Reading a nanobody interface with a RelE family toxin

The starting design is a 121-residue nanobody (VHH) that the prediction cannot seat reliably on its target, a type II toxin-antitoxin system RelE family toxin from Dolichospermum. All structures and binding changes here are computed, not measured in the lab.

Target sequence: MNEGKQYKLKIKKSARKELLKLQPKFFKQVMSKIITLLDNPQPQDYKSLKGCPDLYRVDQGEFRIIYTIQEEEIEIFRVGKRNDDEVYENL

Starting design: QVQLQESGGGLEQPGGSLRLSCATSGVDFEDSNMGWYRQAPGKQRELVATFLLSRRTKYADFVEGRFTISRDNAKNTVYLQMNGLRPEDTAVYYCHAARFRLSSDGTYDYWGQGTQVTVSS

In silico complex, binder last:
Amino acid sequence: MNEGKQYKLKIKKSARKELLKLQPKFFKQVMSKIITLLDNPQPQDYKSLKGCPDLYRVDQGEFRIIYTIQEEEIEIFRVGKRNDDEVYENL
Amino acid sequence: QVQLQESGGGLEQPGGSLRLSCATSGVDFEDSNMGWYRQAPGKQRELVATFLLSRRTKYADFVEGRFTISRDNAKNTVYLQMNGLRPEDTAVYYCHAARFRLSSDGTYDYWGQGTQVTVSS
Repeated sequence: MNEGKQYKLKIKKSARKELLKLQPKFFKQVMSKIITLLDNPQPQDYKSLKGCPDLYRVDQGEFRIIYTIQEEEIEIFRVGKRNDDEVYENL
Repeated sequence: QVQLQESGGGLEQPGGSLRLSCATSGVDFEDSNMGWYRQAPGKQRELVATFLLSRRTKYADFVEGRFTISRDNAKNTVYLQMNGLRPEDTAVYYCHAARFRLSSDGTYDYWGQGTQVTVSS
């Protein structure tokens, strides 16, 4: 049990845009994973990010979800493919 | 294209104050941790203060409540107010932005040119 806390869900505008670009099958899978974070913010597959210690990640298939855990809030920062990185945008 | 430009460094006496400014372009404050590092001669670069994406701030232990990080989103500017300056605060202070990667646990890191802070002994 998550210490009896009830988390609010926030989704950053950029993450909402990323979610809405997903094919319906993947949208369902990724949103289901996000919803489970409200009950278990640190599931077995979570990891913290080295350069951003207040950020966590979980994966759903080929998709990665970047989020924060605050006292009463889970905020989704990014959703994207694990290998669809920003390197191409910086070239 | 990300650009970070520091200003506000200079010479000060012990106990004095300085305010550092970092003008940014190409940085989205909602997608990047923003902060200040410093490097004294012969030492490694070390964190001073940072804004985290969670809207929380983090300070190095040596700050001891003397420095305050702030930002002005309308001006795309991050500040470091430095009070109670000590000779050991002498260093080049760098503005820093970190944007996380999706493909790894690391970040894209962007640095300004640095501004010298010198506190007389």

Residues are numbered sequentially along each chain, not by an antibody scheme. Replacements are always in the binder, in its loops CDR1, CDR2 and CDR3. Each design is compared with the template, the best design so far.

1. Q: D31 in CDR1 and D105 in CDR3 are acidic, and neither has a known partner. Is D31I/D105W a neutral change as far as predicted binding goes? A: No, it is detrimental. Trading these charges for hydrophobic bulk leaves the binder's placement uncertain, so no contact explains the loss. The starting design remains the template.

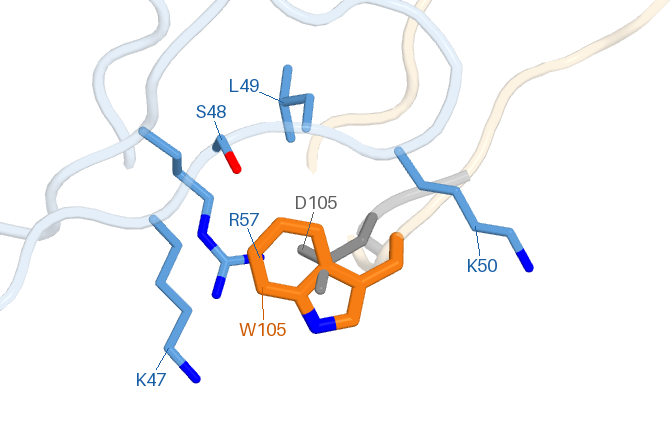
D105W near target K47, S48, L49, K50 and R57, with the old side chain gray, the new one orange and target residues blue. Only one of the repeated predictions is pictured each time, with dashes for its possible hydrogen bonds; a bond that most other predictions lack is treated as absent in the text.

2. Q: F100, S103 and Y108 lie in CDR3, with no dependable contacts. What is the predicted binding outcome of F100P/S103R/Y108R? A: No meaningful shift, and the template stays. A pose does emerge: P100 rests against target L55 and I66, and its backbone hydrogen-bonds to target R78. R103 lies against target D85 and makes backbone hydrogen bonds to it and to target R82, while R108 grazes target E89. A defined pose need not bring better predicted binding.

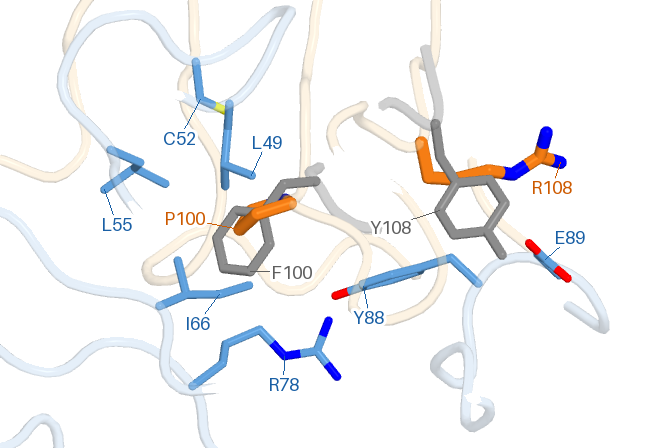
F100P and Y108R with target L49, C52, L55, I66, R78, Y88 and E89.

3. Q: F100 and L102 are hydrophobic CDR3 residues without established partners. Is predicted binding diminished in the F100Q/L102K variant? A: Yes, diminished, so the template stands. No reliable pose appears. Making both residues polar may remove surface that the loop could bury, but no contacts confirm this.

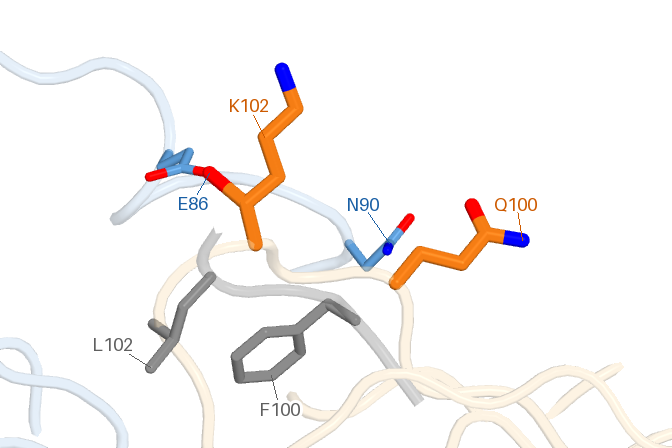
F100Q and L102K near target E86 and N90, with the old binder laid onto the new pose.

4. Q: R99 and F100 are CDR3 neighbours whose contacts are unknown. Is the R99N/F100D variant worth pursuing for binding? A: No, it is predicted to bind worse and is dropped. The loop loses a ring and becomes more negative, but with the pose still unsettled, neither change can be singled out.

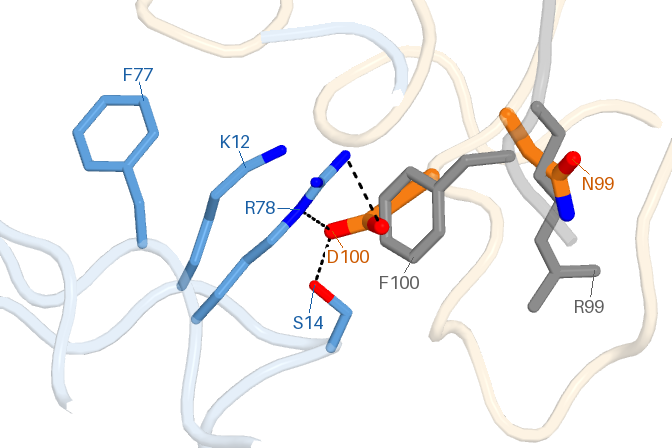
R99N and F100D near target K12, S14, F77 and R78, with the old binder laid onto the new pose.

5. Q: D31, S54, R99 and Y108 span all three loops and have no settled contacts. Does the D31P/S54N/R99H/Y108F variant gain or lose predicted affinity? A: Neither; it is about unchanged. Even with a rigid proline in CDR1, the binder finds no definite seat, and the template is retained.

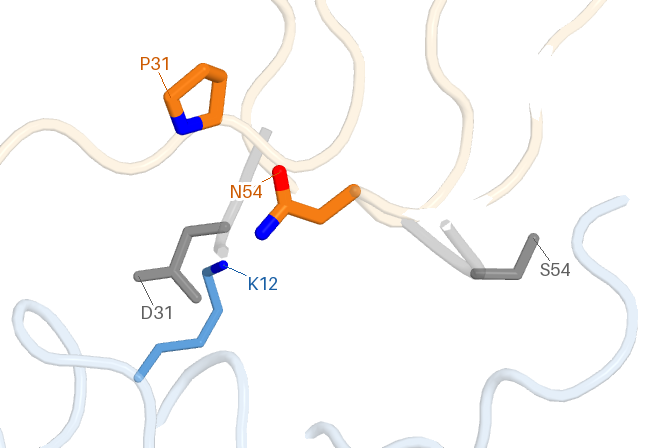
D31P and S54N with target K12, the old binder laid onto the new pose.

6. Q: S103, S104 and Y110 belong to CDR3 and have no assigned partners. Is S103V/S104L/Y110R harmful or helpful to the modelled complex? A: Harmful, and it is set aside. Two small polar residues turn hydrophobic and an aromatic one turns positive, but the pose is too uncertain to show why that hurts.

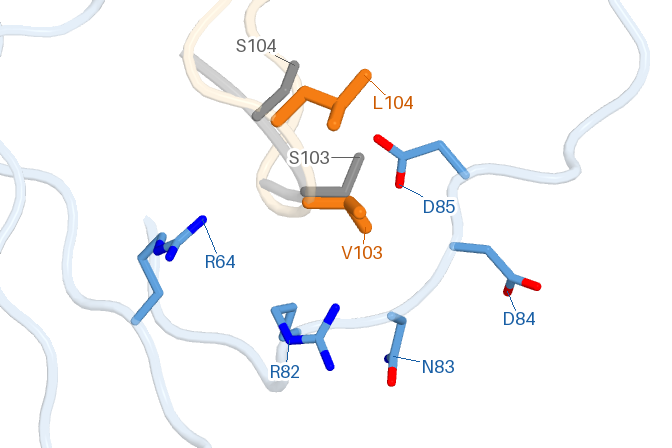
S103V and S104L near target R64, R82, N83, D84 and D85.

7. Q: Y108 and Y110, at the end of CDR3, touch nothing that can be relied on. Is Y108L/Y110F a neutral change for predicted binding? A: Yes, neutral. Removing both hydroxyls and one ring leaves the placement unresolved and the template in place.

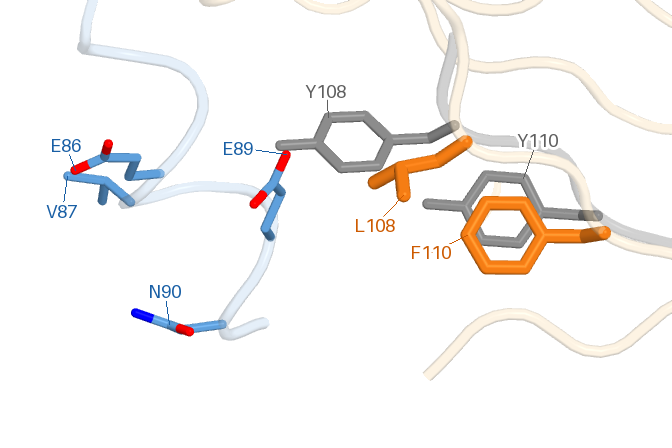
Y108L and Y110F near target E86, V87, E89 and N90.

8. Q: D31 in CDR1 and L102, S103 and Y110 in CDR3 lack clear partners. What is the expected binding outcome of D31A/L102G/S103D/Y110R? A: A reduction, so none is kept. There is again no firm pose. Y110R has now appeared in two losing designs, though never alone, so its share is unknown.

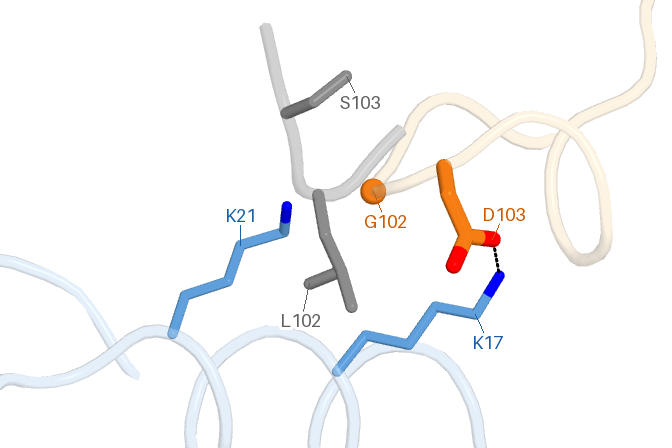
L102G and S103D near target K17 and K21, with the old binder laid onto the new pose.

9. Q: R99 and D105 are charged CDR3 residues with undetermined contacts. Is computed binding diminished in the R99K/D105L variant? A: Yes, and the template is still the starting design. The first replacement preserves a charge and the second removes one, but no trustworthy interface explains the result.

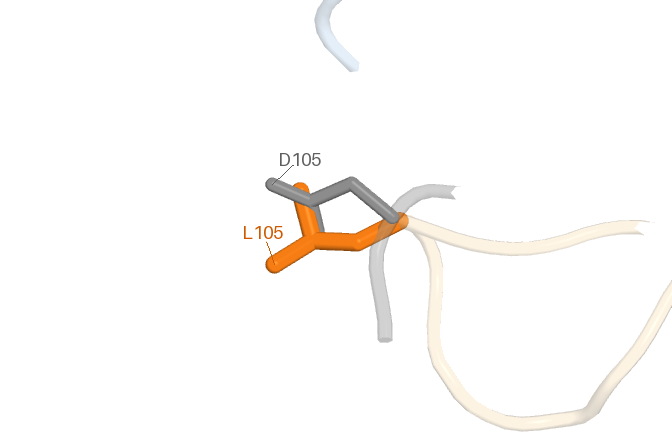
D105L, with the old binder laid onto the new pose and no target residue close enough to draw.

10. Q: D31 in CDR1 and R55 in CDR2 have no defined place against the target. Is the D31Q/R55K variant worth pursuing? A: Yes, it is predicted to bind better and becomes the template. The binder now settles, with Q31 brushing target R78 and Y88, while K55 has no lasting contact. Glutamine offers a longer, neutral side chain that both donates and accepts hydrogen bonds, but such light contact hardly explains the gain.

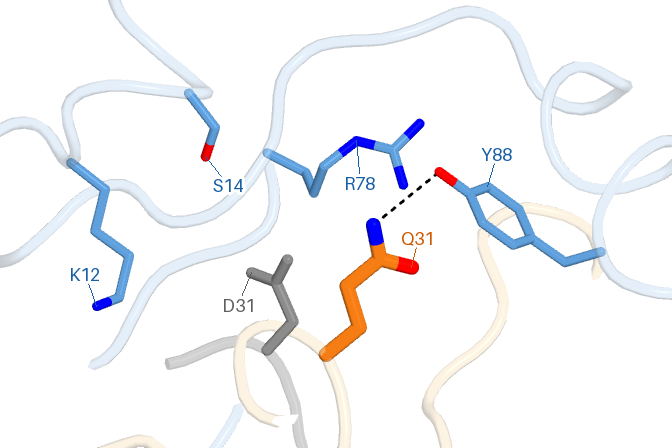
D31Q with target K12, S14, R78 and Y88.

11. Q: In CDR1, E30 forms a salt bridge with target K12, and N33 skims target G51, C52 and P53. In CDR2, L53 leans on target L55 and F77. In CDR3, L102 lies against target R64, I66, R78, G80 and D85, with backbone hydrogen bonds to R64 and D85. Does the E30D/N33M/L53F/L102Y variant gain or lose predicted affinity? A: It gains, and all four replacements enter the template. D30 keeps the salt bridge, and M33 packs against target P53. F53 adds target C52 to leucine's partners and makes a backbone hydrogen bond to target D54. Y102 keeps the backbone bonds and, leaving target R64 and I66 as packing partners, stretches along target R78 to R82, D84 and D85.

Elsewhere, binder Q31 gains a hydrogen bond to target S14, and binder L52 meets target P53. Binder S54, F100 and T107 lose contacts with target Q70, R78 and G51, respectively. The larger side chains probably cover the surface more fully, though none can take the credit alone.

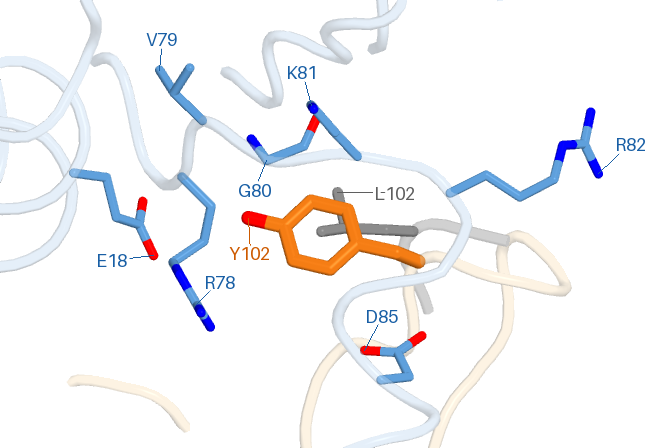
L102Y with target E18, R78, V79, G80, K81, R82 and D85.

12. Q: K55 in CDR2 has no stable partner, while D105 in CDR3 rests on target L49 and forms salt bridges with target R57 and R64. Is K55G/D105Q harmful or helpful to the modelled complex? A: Helpful, and this is the new template. G55 stays out of contact. Q105 gives up the salt bridges but keeps target L49 and hydrogen-bonds to target R57. Binder F100 gains packing with target F77 and R78, as does binder Y102 with target I66. Closer seating of CDR3 may outweigh the lost charge pairs, since exposed salt bridges often contribute little. The glycine could also help CDR2 adjust.

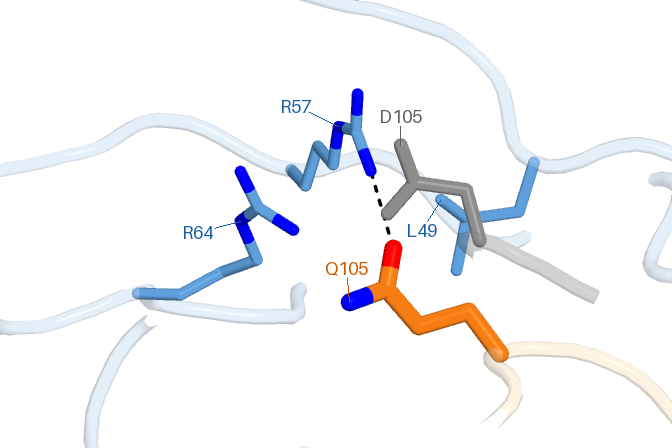
D105Q with target L49, R57 and R64.

13. Q: Q31 in CDR1 hydrogen-bonds to target S14 and R78 and lies against target F77, whereas S103 in CDR3 has no consistent contact. Is Q31W/S103H a neutral change for predicted binding? A: No, it is strongly detrimental and is discarded. W31 packs against target K12, S14 and F77 but makes neither hydrogen bond, and binder F100 loses target R78. H103 finds no regular partner. A bulky ring probably cannot stand in for the glutamine amide here, although the histidine may contribute to the loss.

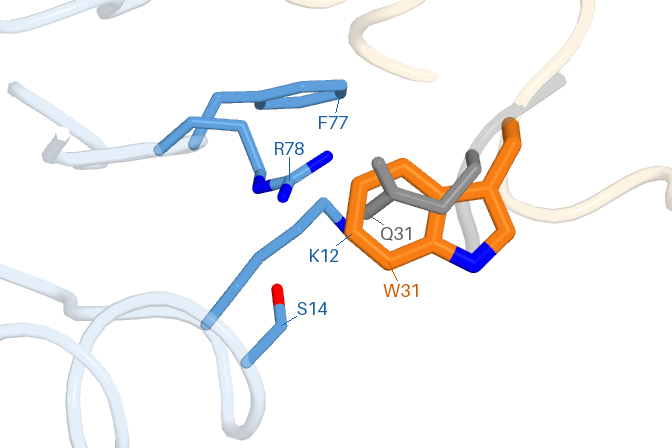
Q31W with target K12, S14, F77 and R78.

14. Q: F53 in CDR2 covers target C52, L55 and F77, with a backbone hydrogen bond to target D54. Q105 in CDR3 touches target L49 and hydrogen-bonds to target R57. What is the predicted binding outcome of F53L/Q105L? A: No meaningful shift, so the template keeps F53 and Q105. L53 holds the same packing partners without the backbone bond, and L105 lies against target L49, R57 and R64. Binder S54 gains packing with target D54, while binder M33 loses target P53. Both positions seem to tolerate leucine, perhaps because packing matters more there than those hydrogen bonds.

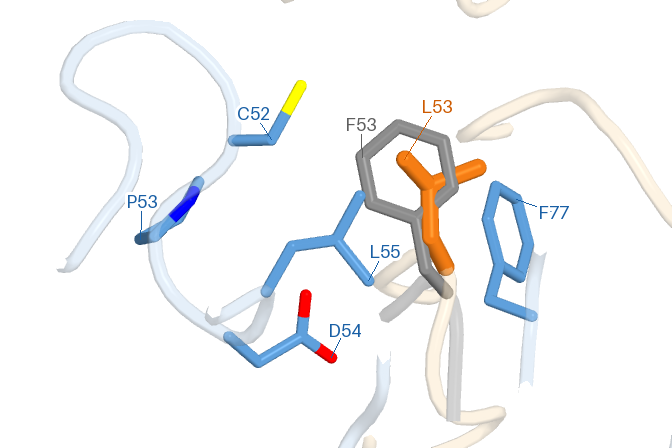
F53L with target C52, P53, D54, L55 and F77.

15. Q: F100 in CDR3 nestles among target L49, C52, L55, I66, F77 and R78, and Q105 contacts target L49 and R57. Is predicted binding diminished in the F100W/Q105G variant? A: Yes, greatly, and the template is unchanged. W100 no longer reaches target L49 or C52, and G105 only grazes target K50. Binder Q31 loses its hydrogen bond to target R78, and binder R56 parts from target Q70. Tryptophan may fit this hydrophobic patch poorly, while glycine leaves no side chain to cover target L49. Either could account for the drop.

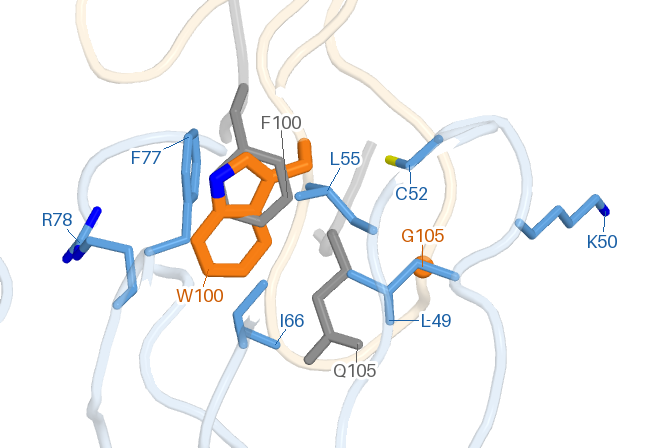
F100W and Q105G with target L49, K50, C52, L55, I66, F77 and R78.

16. Q: T57 in CDR2 and S104 and Y108 in CDR3 make no persistent target contacts. Is the T57P/S104T/Y108R variant worth pursuing? A: Yes, it is expected to bind better and takes over as the template. None of the new residues holds a contact either, but binder Q105 now packs against target R64. The contacts explain little; proline and threonine may help by restricting loop shape.

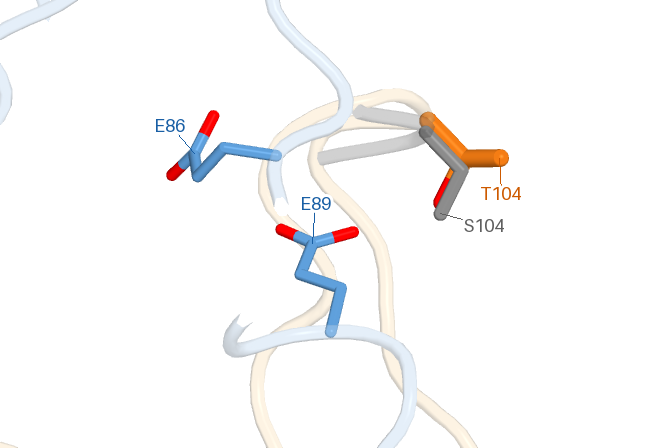
S104T near target E86 and E89.

17. Q: S54 in CDR2 hydrogen-bonds to target D54 through both side chain and backbone, and touches target T68 and Q70. Y102 in CDR3 packs against target R64, I66, R78, G80 and D84 and hydrogen-bonds to the backbone of target G80 and K81. Does the S54R/Y102S variant gain or lose predicted affinity? A: It loses affinity and is not adopted. R54 packs against target D54, T68 and Q70 but retains only the backbone bond. S102 merely skims target D84, D85 and E86. Binder S103 moves from target D85 to L49 and R64, binder Q105 loses target L49 and R57, and binder F53 gains packing with target D54. Removing the tyrosine probably unseats CDR3, though the arginine may also carry a cost.

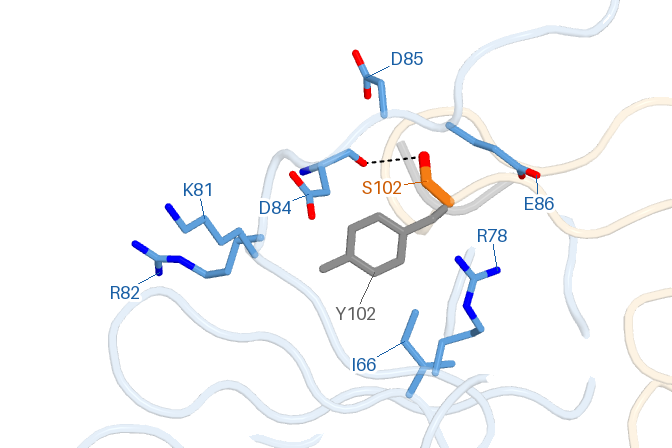
Y102S with target I66, R78, K81, R82, D84, D85 and E86.

The best design overall is design 16, which has a confidently modelled interface and is predicted to bind far better than the start. It carries E30D/D31Q/N33M/L53F/R55G/T57P/L102Y/S104T/D105Q/Y108R.

Final design: QVQLQESGGGLEQPGGSLRLSCATSGVDFDQSMMGWYRQAPGKQRELVATFLFSGRPKYADFVEGRFTISRDNAKNTVYLQMNGLRPEDTAVYYCHAARFRYSTQGTRDYWGQGTQVTVSS

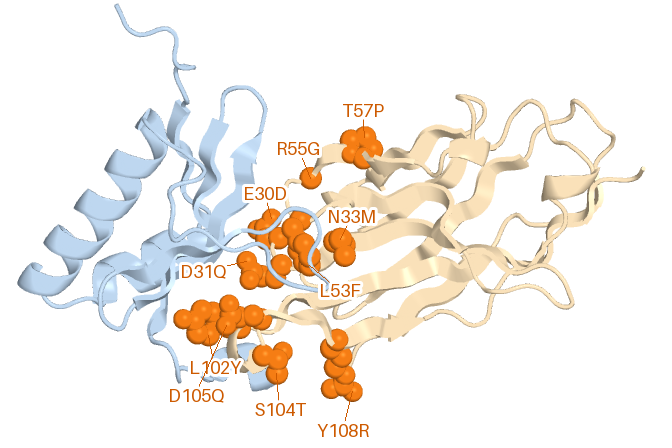
The whole final complex, with the target pale blue, the binder pale orange and side chains that differ from the start as orange spheres.

What does this target want? The predictions favor a hydrophobic centre, with binder F100 against target L49, C52, L55, I66, F77 and R78. Beside it they favor phenylalanine or leucine at binder 53, and binder M33 over target P53. Binder 102 suits tyrosine, which packs broadly and reaches the backbone of target G80 and K81, while neighbouring binder S103 rests on target D85.

Around that centre, they favor neutral hydrogen-bonding side chains: binder Q31 for target S14 and R78, and binder S54 for target D54. Binder 105 appears to want a side chain long enough to cover target L49 and reach R57 and R64. Glutamine or leucine serves, and a negative charge is unnecessary.

Although these replacements were only tested in combination, the predictions argue against tryptophan at binder 31 or 100, glycine at 105, and pairing arginine at 54 with serine at 102.